Scientist: The target is the C-terminal domain of a TonB family protein from Enterobacterales: MSGHQGWQSEVHQRIAKTKRYPRAALRYRSTGVSHIKVVLDSRGQVIAASLLNSSGTKILDKEALATISRAAPFPTPPETLLVDGRVEFIAPIVFDTTSI

The starting binder is a nanobody: QVQLVESGGGLVQPGGSLRLSCAASGFTLSDNIMNWYRQVPGQGLEWVTSIFVSGRTRYADSVKGRFTVSRDNPKSTVSLQMNSLKPEDTGVYYCMAILLPEGGVTHWGQGTQVTVSS

Predicted complex (target, then binder):
């Protein structure tokens, strides 16, 4: 499910840098977490991304999926995490103005 | 080092109740988003519930009204009260932390088995 901590940290940092808070969501102070299931190939390209759980707001969910697409390619997965040349993980895309 | 250890699983009849516990160490519970997931046979991994930094909670539609997540920050424990259990609630339940100071890095426990059968 989750794997190598160093690689995971790099992946989540790249997601955080790529994420954009949609203007409409900011205007309505919408917050939440979209939980995205991501499948990457051995080079870090996104093969699939799907919404496991909605943030509660369609605009945030759309941005979460777009963030995954824009962040590709992700850091190269360690060979030990690959199954048939792929790695699958859950990426929480956090939209929260009250946390650090 | 971050650790999450789930406990409280077991075998229960339909309509019964269980209380799961997740003991957390290596991070400040109240600064982070805590989650329960379950691995359901034949269906893969499902999100069940989240408790946010503020204490706000969210639930999957399939468990609303039956499950309650709570957090005890001094004890570094997250609990899941599961009532009116159904056979489709059978699965391995995982505690998961989203570490906000670390950019949303996730940590998972090893899970606890819940079996609901008549």
């Amino acid at each position: 499910m989750s794997g190598h901590q160093g690689w995971q940290s790099e992946v989540h940092q790249r997601i955080a840098k790529t994420k954009r808070y949609p203007r409409a969501a900011l205007r309505y102070r919408s917050t939440g977490v979209s939980h995205i299931k991501v499948v990457l190939d051995s080079r870090g390209q996104v093969i699939a991304a799907s919404l496991l759980n909605s943030s509660g707001t369609k605009i945030l969910d759309k941005e979460a999926l777009a963030t995954i697409s824009r962040a590709a390619p992700f850091p190269t997965p360690p060979e030990t995490l690959l199954v048939d040349g792929r790695v699958e993980f859950i990426a929480p895309i956090v939209f929260d103005t009250t946390s650090i | 080092q971050v650790q999450l250890v789930e406990s409280g699983g077991g075998l229960v009849q339909p309509g019964g109740s269980l209380r799961l516990s997740c003991a957390a160490s290596g991070f400040t519970l109240s600064d982070n988003i805590m989650n329960w997931y379950r691995q359901v046979p034949g269906q893969g991994l499902e999100w069940v519930t989240s408790i946010f930094v503020s204490g706000r909670t969210r639930y999957a539609d399939s468990v609303k009204g039956r499950f309650t997540v709570s957090r005890d920050n001094p004890k570094s424990t997250v609990s899941l009260q599961m009532n009116s259990l159904k056979p489709e609630d059978t699965g391995v339940y995982y505690c998961m932390a989203i570490l906000l100071p670390e950019g949303g890095v996730t940590h998972w426990g090893q899970g606890t088995q819940v079996t609901v059968s008549s």

Where do they meet?

Colleague: On a target helix carrying Gln8, His12, Gln13 and Ala16, on strands carrying Val33, His35, Leu52, Asn53, Ile90, Pro92 and Val94, and at loop residues Ser54 and Ser55. The binder's CDR3 loop reaches the helix, Pro92 and Val94, while CDR1 and CDR2 touch Val94, Val33 and Ser54. Its framework contributes too: Tyr37, Leu45 and Trp108 gather around target Ile90, and Trp47 rests on Asn53.

All structures and binding effects here are inferred by computation, not observed. Numbering is sequential along each chain, with no antibody scheme. Each variant is compared with the parent, the best design so far.

Scientist: What does changing binder Pro101 to Lys do to the interaction?

Colleague: It is predicted to tighten it, so Lys101 is carried forward. Neither residue makes a steady target contact from this CDR3 position, and binder Tyr37 actually loses its packing on target His35. The contacts don't explain the gain, though removing proline's ring may let the loop settle differently.

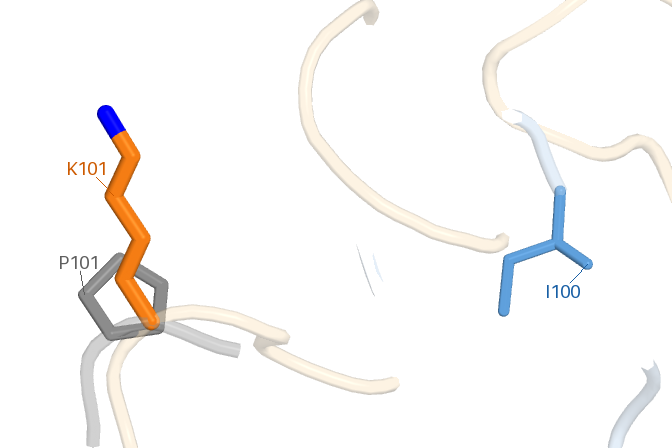
Pro101 to Lys near target Ile100, with the old side chain gray, the new one orange and target residues blue. In every panel, a dashed line is a polar contact in that particular model; the text goes by what most predictions agree on, which may be fewer bonds.

Scientist: Suppose we introduce Asn35 to Asp in the binder's CDR1. Is binding predicted to drop?

Colleague: Yes, sharply. Asn35 only grazes target His35, and with Asp the complex has no reliable placement. The two side chains are nearly the same size, so the cost may come from putting a negative charge in a sheltered spot.

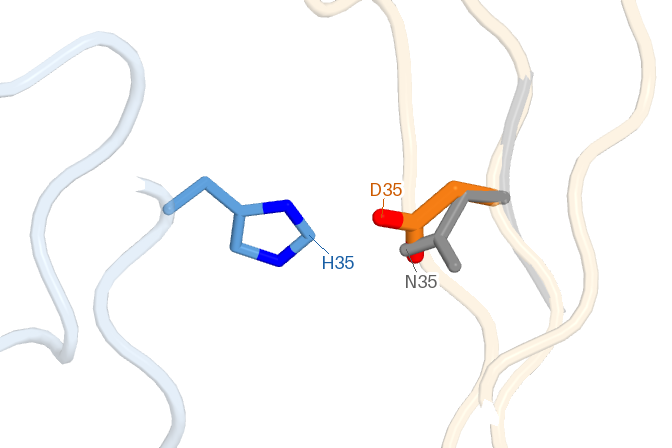
Asn35 to Asp beside target His35, with the variant overlaid on the parent's pose.

Scientist: Does Gly104 to Asn, in CDR3, leave the target more firmly bound?

Colleague: No, about as firmly in the prediction, so Gly stays. The glycine backbone hydrogen-bonds to target His12. Asn loses that bond but lies against target Val94, and the two effects may cancel.

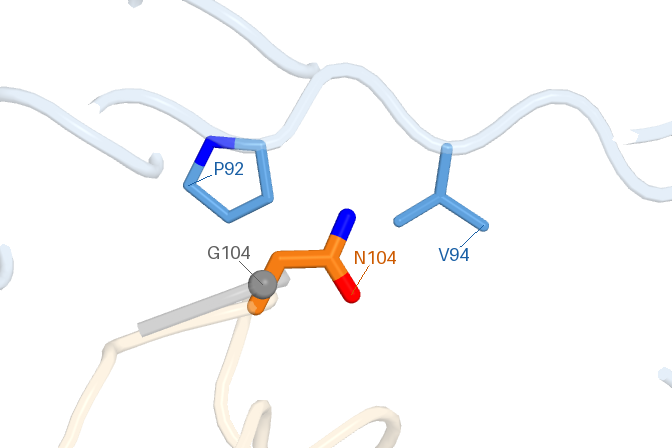
Gly104 to Asn, with target Pro92 and Val94.

Scientist: Is binding better after Arg58 to Tyr, in CDR2?

Colleague: It's predicted to be much worse. In this parent, Arg58 just brushes target Ser55 and Gly56, and the Tyr variant finds no dependable pose. Such light contacts don't explain so large a loss, but a rigid aromatic ring may suit this polar loop less than a flexible chain does.

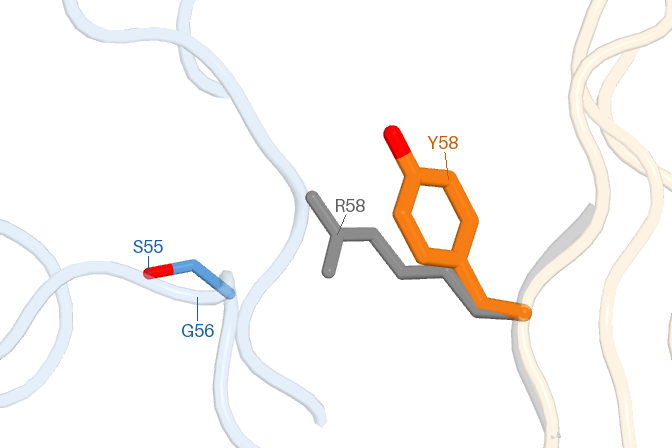
Arg58 to Tyr near target Ser55 and Gly56, with the variant overlaid on the parent's pose.

Scientist: Can the Gly104 to Ala variant out-bind the parent?

Colleague: It is predicted to, and Ala104 joins Lys101 in the parent. The backbone hydrogen bond to target His12 survives, and no new contact appears. Alanine has fewer backbone conformations available than glycine, so it may steady CDR3 while adding very little bulk.

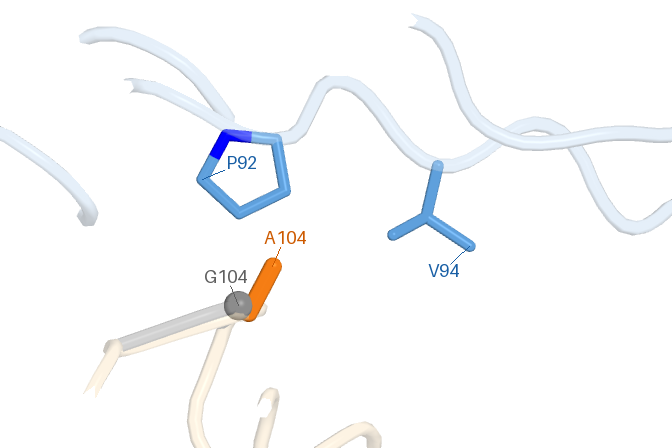
Gly104 to Ala, with target Pro92 and Val94.

Scientist: Which way does Ile98 to Leu, in CDR3, shift affinity?

Colleague: The predicted shift is steeply downward. Ile98 packs against target Pro92, while Leu touches both Pro92 and Val94, so more contact is no guarantee of a better fit. The two are isomers, and moving the branch away from the backbone may disturb how this part of the loop sits.

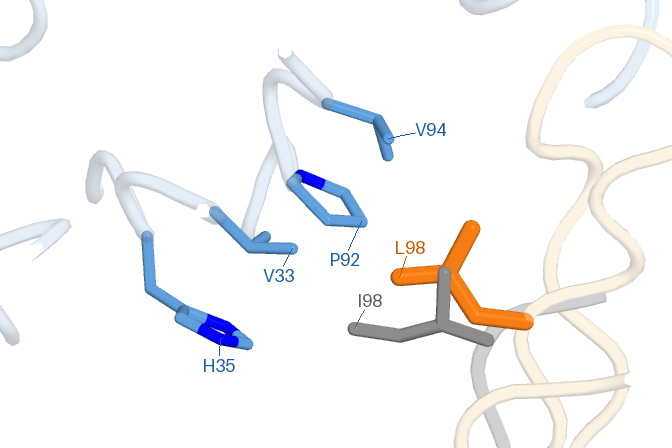
Ile98 to Leu among target Val33, His35, Pro92 and Val94.

Scientist: What does Ile98 to Lys do to the interaction?

Colleague: It loosens it greatly in the model. Where Ile rests on target Pro92, Lys leaves the binder without a credible docking position. A charged amine is probably hard to accommodate against this largely nonpolar patch.

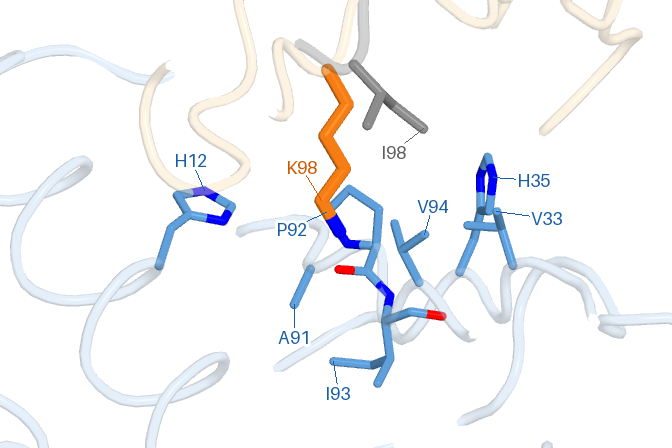
Ile98 to Lys near target Val33, His35, Pro92 and Val94, with the variant overlaid on the parent's pose.

Scientist: If we introduce binder Asn35 to Tyr, is binding expected to drop?

Colleague: Yes, a long way. The small amide barely reaches target His35, and with the ring in its place no trustworthy pose emerges. Tyr may crowd the site where Asp brings an unwelcome charge, which suggests this position needs something both compact and neutral.

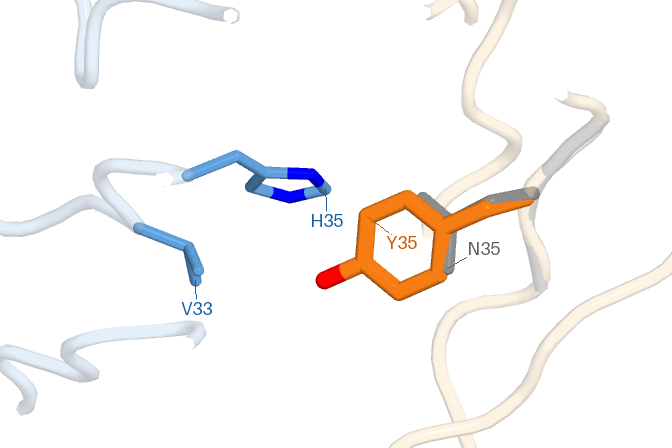
Asn35 to Tyr near target Val33 and His35, with the variant overlaid on the parent's pose.

Scientist: I'm curious whether Ile98 to Met holds the target more firmly.

Colleague: Far less firmly, by prediction. Met keeps target Pro92 and reaches Val33, but binder Ala104 loses its backbone bond to target His12. With Leu, Lys and Met all faring badly, hydrophobicity alone seems insufficient. Isoleucine's branch next to the backbone, which all three lack, may be what positions the loop.

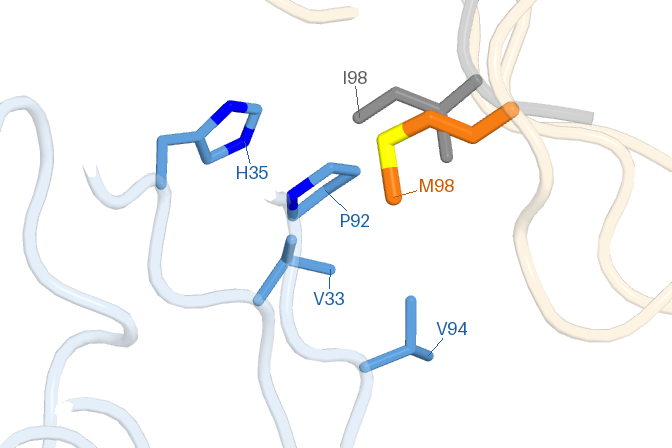
Ile98 to Met among target Val33, His35, Pro92 and Val94.

Scientist: Is binding better after Gly103 to Asn, in CDR3, or not?

Colleague: Much better, the model says, and Asn103 goes into the parent. Glycine hardly touches target His12. Asn hydrogen-bonds to it through the backbone and packs against His12, Gln13 and Ala16. A side chain here spans a turn of the helix, plausibly anchoring CDR3 on surface that glycine leaves unused.

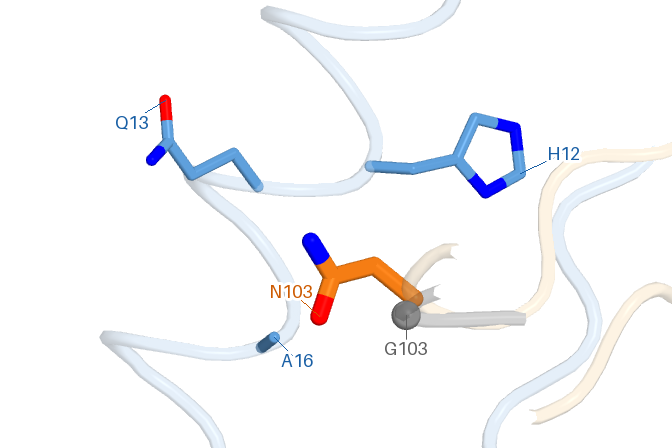
Gly103 to Asn, with target His12, Gln13 and Ala16.

Scientist: Can the Val105 to Ser variant out-bind that parent?

Colleague: No, the prediction is roughly a tie, and Val stays. This CDR3 valine lies against target Gln8 and His12, whereas Ser retains only His12. The packing on Gln8 seems dispensable, and a small polar group suits this polar stretch of helix about as well.

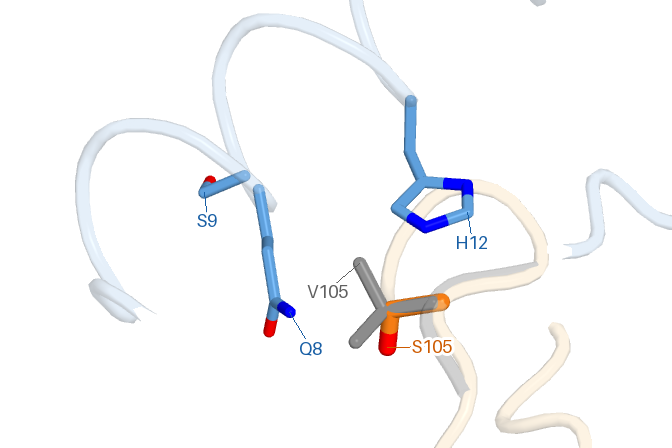
Val105 to Ser, with target Gln8, Ser9 and His12.

Scientist: In which direction does Arg58 to Gln move affinity?

Colleague: Neither; expected affinity is about unchanged, so Arg remains. In the current parent, Arg58 hydrogen-bonds to target Asn53 and the backbone of Ser54. Gln keeps only the Ser54 bond. The positive charge appears unnecessary, and what Arg and Gln share, unlike Tyr, is a flexible chain ending in a hydrogen-bond donor.

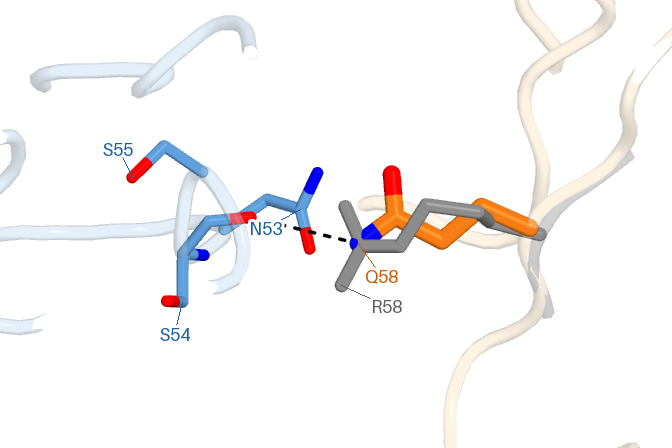
Arg58 to Gln, with target Asn53, Ser54 and Ser55.

Scientist: What does binder Asn35 to Asp do now, with Ala104 and Asn103 present?

Colleague: It loosens the predicted interaction, though less drastically than before. Asp forms a hydrogen bond to target His35, which Asn only skims. But binder Tyr37 loses both its hydrogen bond and its packing with that histidine, and touches target Leu52 instead. Binder Phe52 also meets target Ile100, and binder Val53 makes a backbone-to-backbone bond with it. The new contacts apparently don't repay the loss of Tyr37's hold on His35.

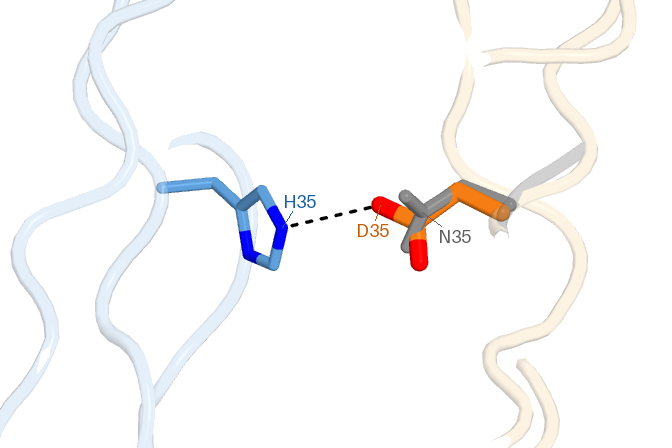
Asn35 to Asp, with target His35.

Scientist: Assume Asn103 to Trp is introduced. Does predicted binding fall?

Colleague: No, it stays about level, and Asn is kept. Trp preserves the backbone bond to target His12 and the packing on His12, Gln13 and Ala16, while binder Ala104 gains contact with target Pro92. There seems to be room for a large ring here, but no reward for it.

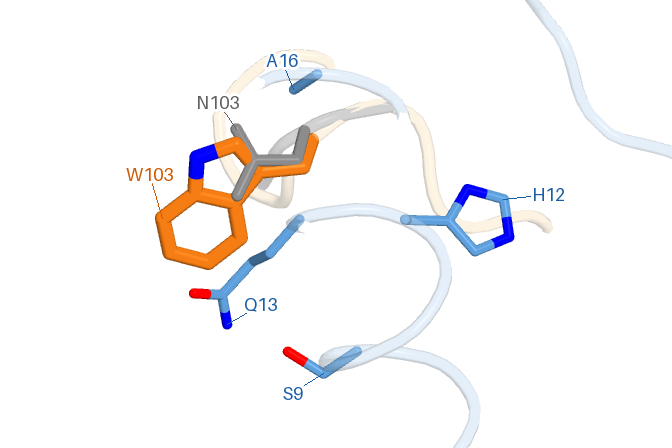
Asn103 to Trp, with target Ser9, His12, Gln13 and Ala16.

Scientist: Would Thr106 to Ser, in CDR3, leave the target more firmly bound?

Colleague: No, much less firmly in the model. Thr106 hydrogen-bonds to target Gln8 through both backbone and side chain, and packs on Pro92. Ser makes only glancing contact with Gln8, His12, Ile90 and Pro92. It still has a hydroxyl, so threonine's methyl probably both supplies the packing and holds the residue in position for bonding.

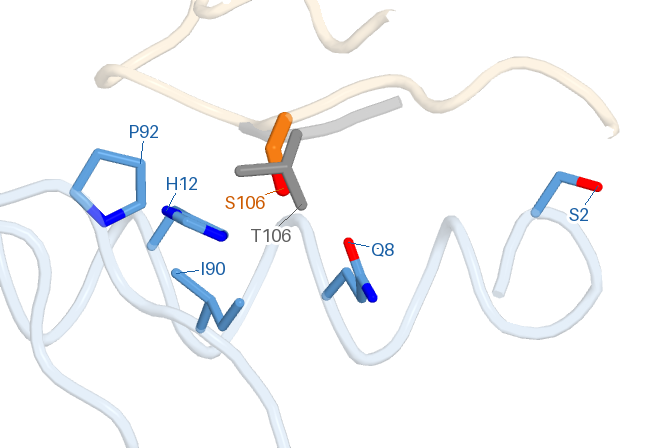
Thr106 to Ser, with target Gln8, His12, Ile90 and Pro92.

Scientist: Is binding better after Ala104 to Val?

Colleague: No, the computed result is far worse. Val packs against target Pro92 and Val94 but gives up alanine's backbone bond to His12, and binder Asn103 loses contact with target Ala16. The branched side chain may pull the loop off the helix. The earlier Asn104 variant loses the same bond at no net cost, albeit in a parent lacking Asn103, so that bond is unlikely to be the whole story.

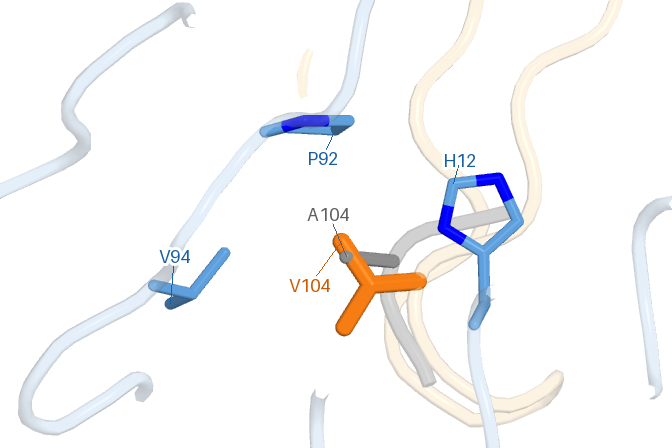
Ala104 to Val, with target His12, Pro92 and Val94.

Scientist: Can the Asn103 to Tyr variant out-bind the parent?

Colleague: It is predicted to draw level, so Asn stays. Like Trp, Tyr retains the backbone bond to target His12 and contact with His12, Gln13 and Ala16, and binder Ala104 again picks up target Pro92. Three quite different side chains do the same job, suggesting that covering this part of the helix matters more than the particular chemistry.

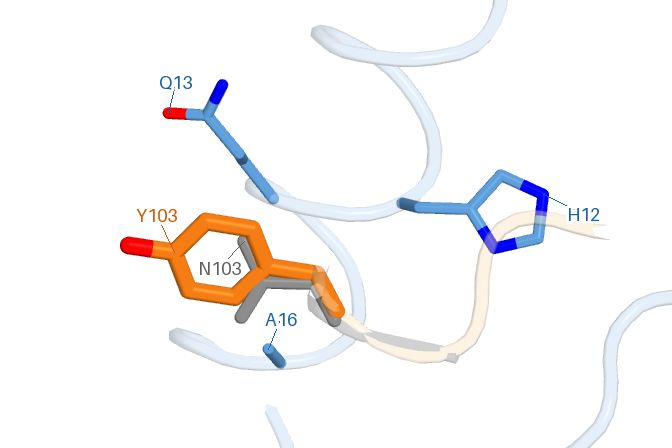
Asn103 to Tyr, with target His12, Gln13 and Ala16.

Scientist: Which way does binder Phe52 to Tyr, in CDR2, shift affinity?

Colleague: Predicted affinity hardly moves, and Phe is retained. Phe52 only brushes target Val33 in this parent, while Tyr leans on Ile100 at the target's C-terminal end. The added hydroxyl finds no hydrogen-bond partner on the target, and the position looks peripheral.

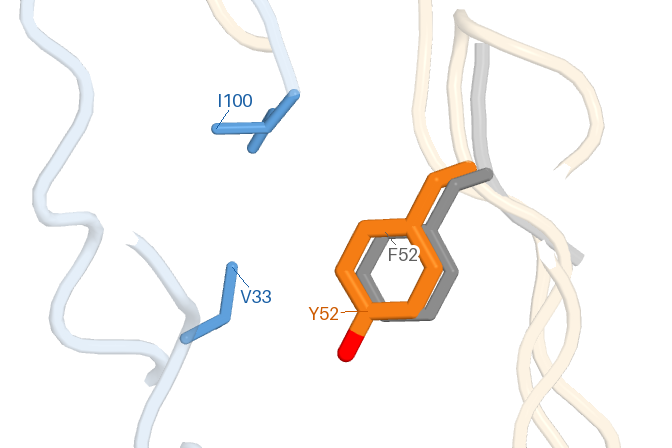
Phe52 to Tyr, with target Val33 and Ile100.

Scientist: What does Ala104 to Ile do to the interaction?

Colleague: It is predicted to loosen it severely. Like Val, Ile exchanges the backbone bond to target His12 for packing on Pro92 and Val94. Three other binder residues lose packing as well: Tyr37 on target His35, Leu100 on Val94 and Asn103 on His12. Branching next to the backbone, shared by Val and Ile but absent from Ala and Asn, seems to unsettle the wider interface.

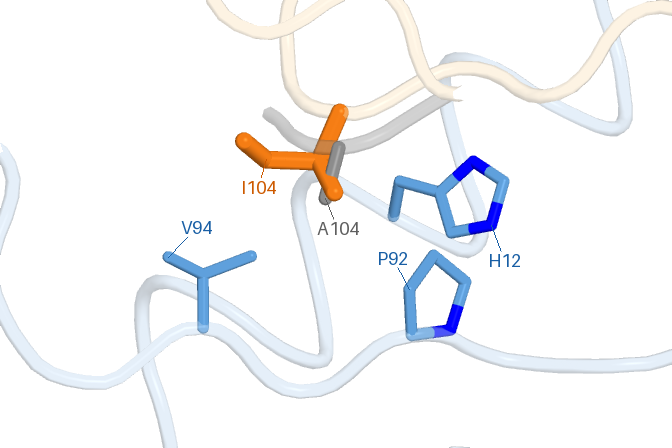
Ala104 to Ile, with target His12, Pro92 and Val94.

Scientist: Which design is best overall?

Colleague: The one carrying Pro101 to Lys, Gly104 to Ala and Gly103 to Asn, all in CDR3. It is predicted to bind far better than the starting nanobody, with a confidently modelled interface.

Its sequence is: QVQLVESGGGLVQPGGSLRLSCAASGFTLSDNIMNWYRQVPGQGLEWVTSIFVSGRTRYADSVKGRFTVSRDNPKSTVSLQMNSLKPEDTGVYYCMAILLKENAVTHWGQGTQVTVSS

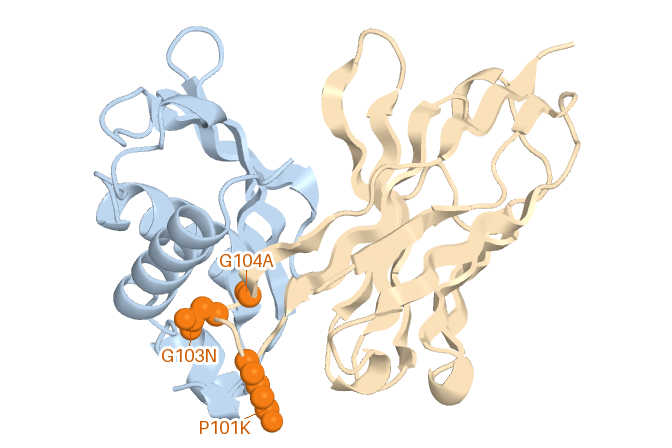
The final complex, with the target pale blue, the binder pale orange and the side chains that differ from the start as orange spheres.

Scientist: So what does this target want from a binder?

Colleague: The predictions favor a CDR3 that holds the helix and the neighboring strand together. Binder position 103 benefits from a side chain covering target His12, Gln13 and Ala16, with Asn, Trp and Tyr about equal. Position 104 does best with a small Ala whose backbone bonds to His12. Thr106 links target Gln8 to Pro92, Ile98 also rests on Pro92, and Leu100 covers Val94. Lys is preferred to Pro at 101, for reasons the contacts leave open.

Outside CDR3, the models favor a compact, neutral Asn at binder position 35, with Tyr37 bonded to target His35, and a flexible donor such as Arg or Gln at 58 for the Ser54 backbone. Binder Leu45 and Trp108 stay on target Ile90, and Trp47 on Asn53, though no substitution tests them. There is latitude for Ser at binder position 105 and Tyr at 52.

They argue against Asp or Tyr at binder position 35, Tyr at 58, Val or Ile at 104, Ser at 106, and Leu, Met or Lys at 98. Above all, they discourage adding hydrophobic contact with the target's strands at the expense of the hold on its helix.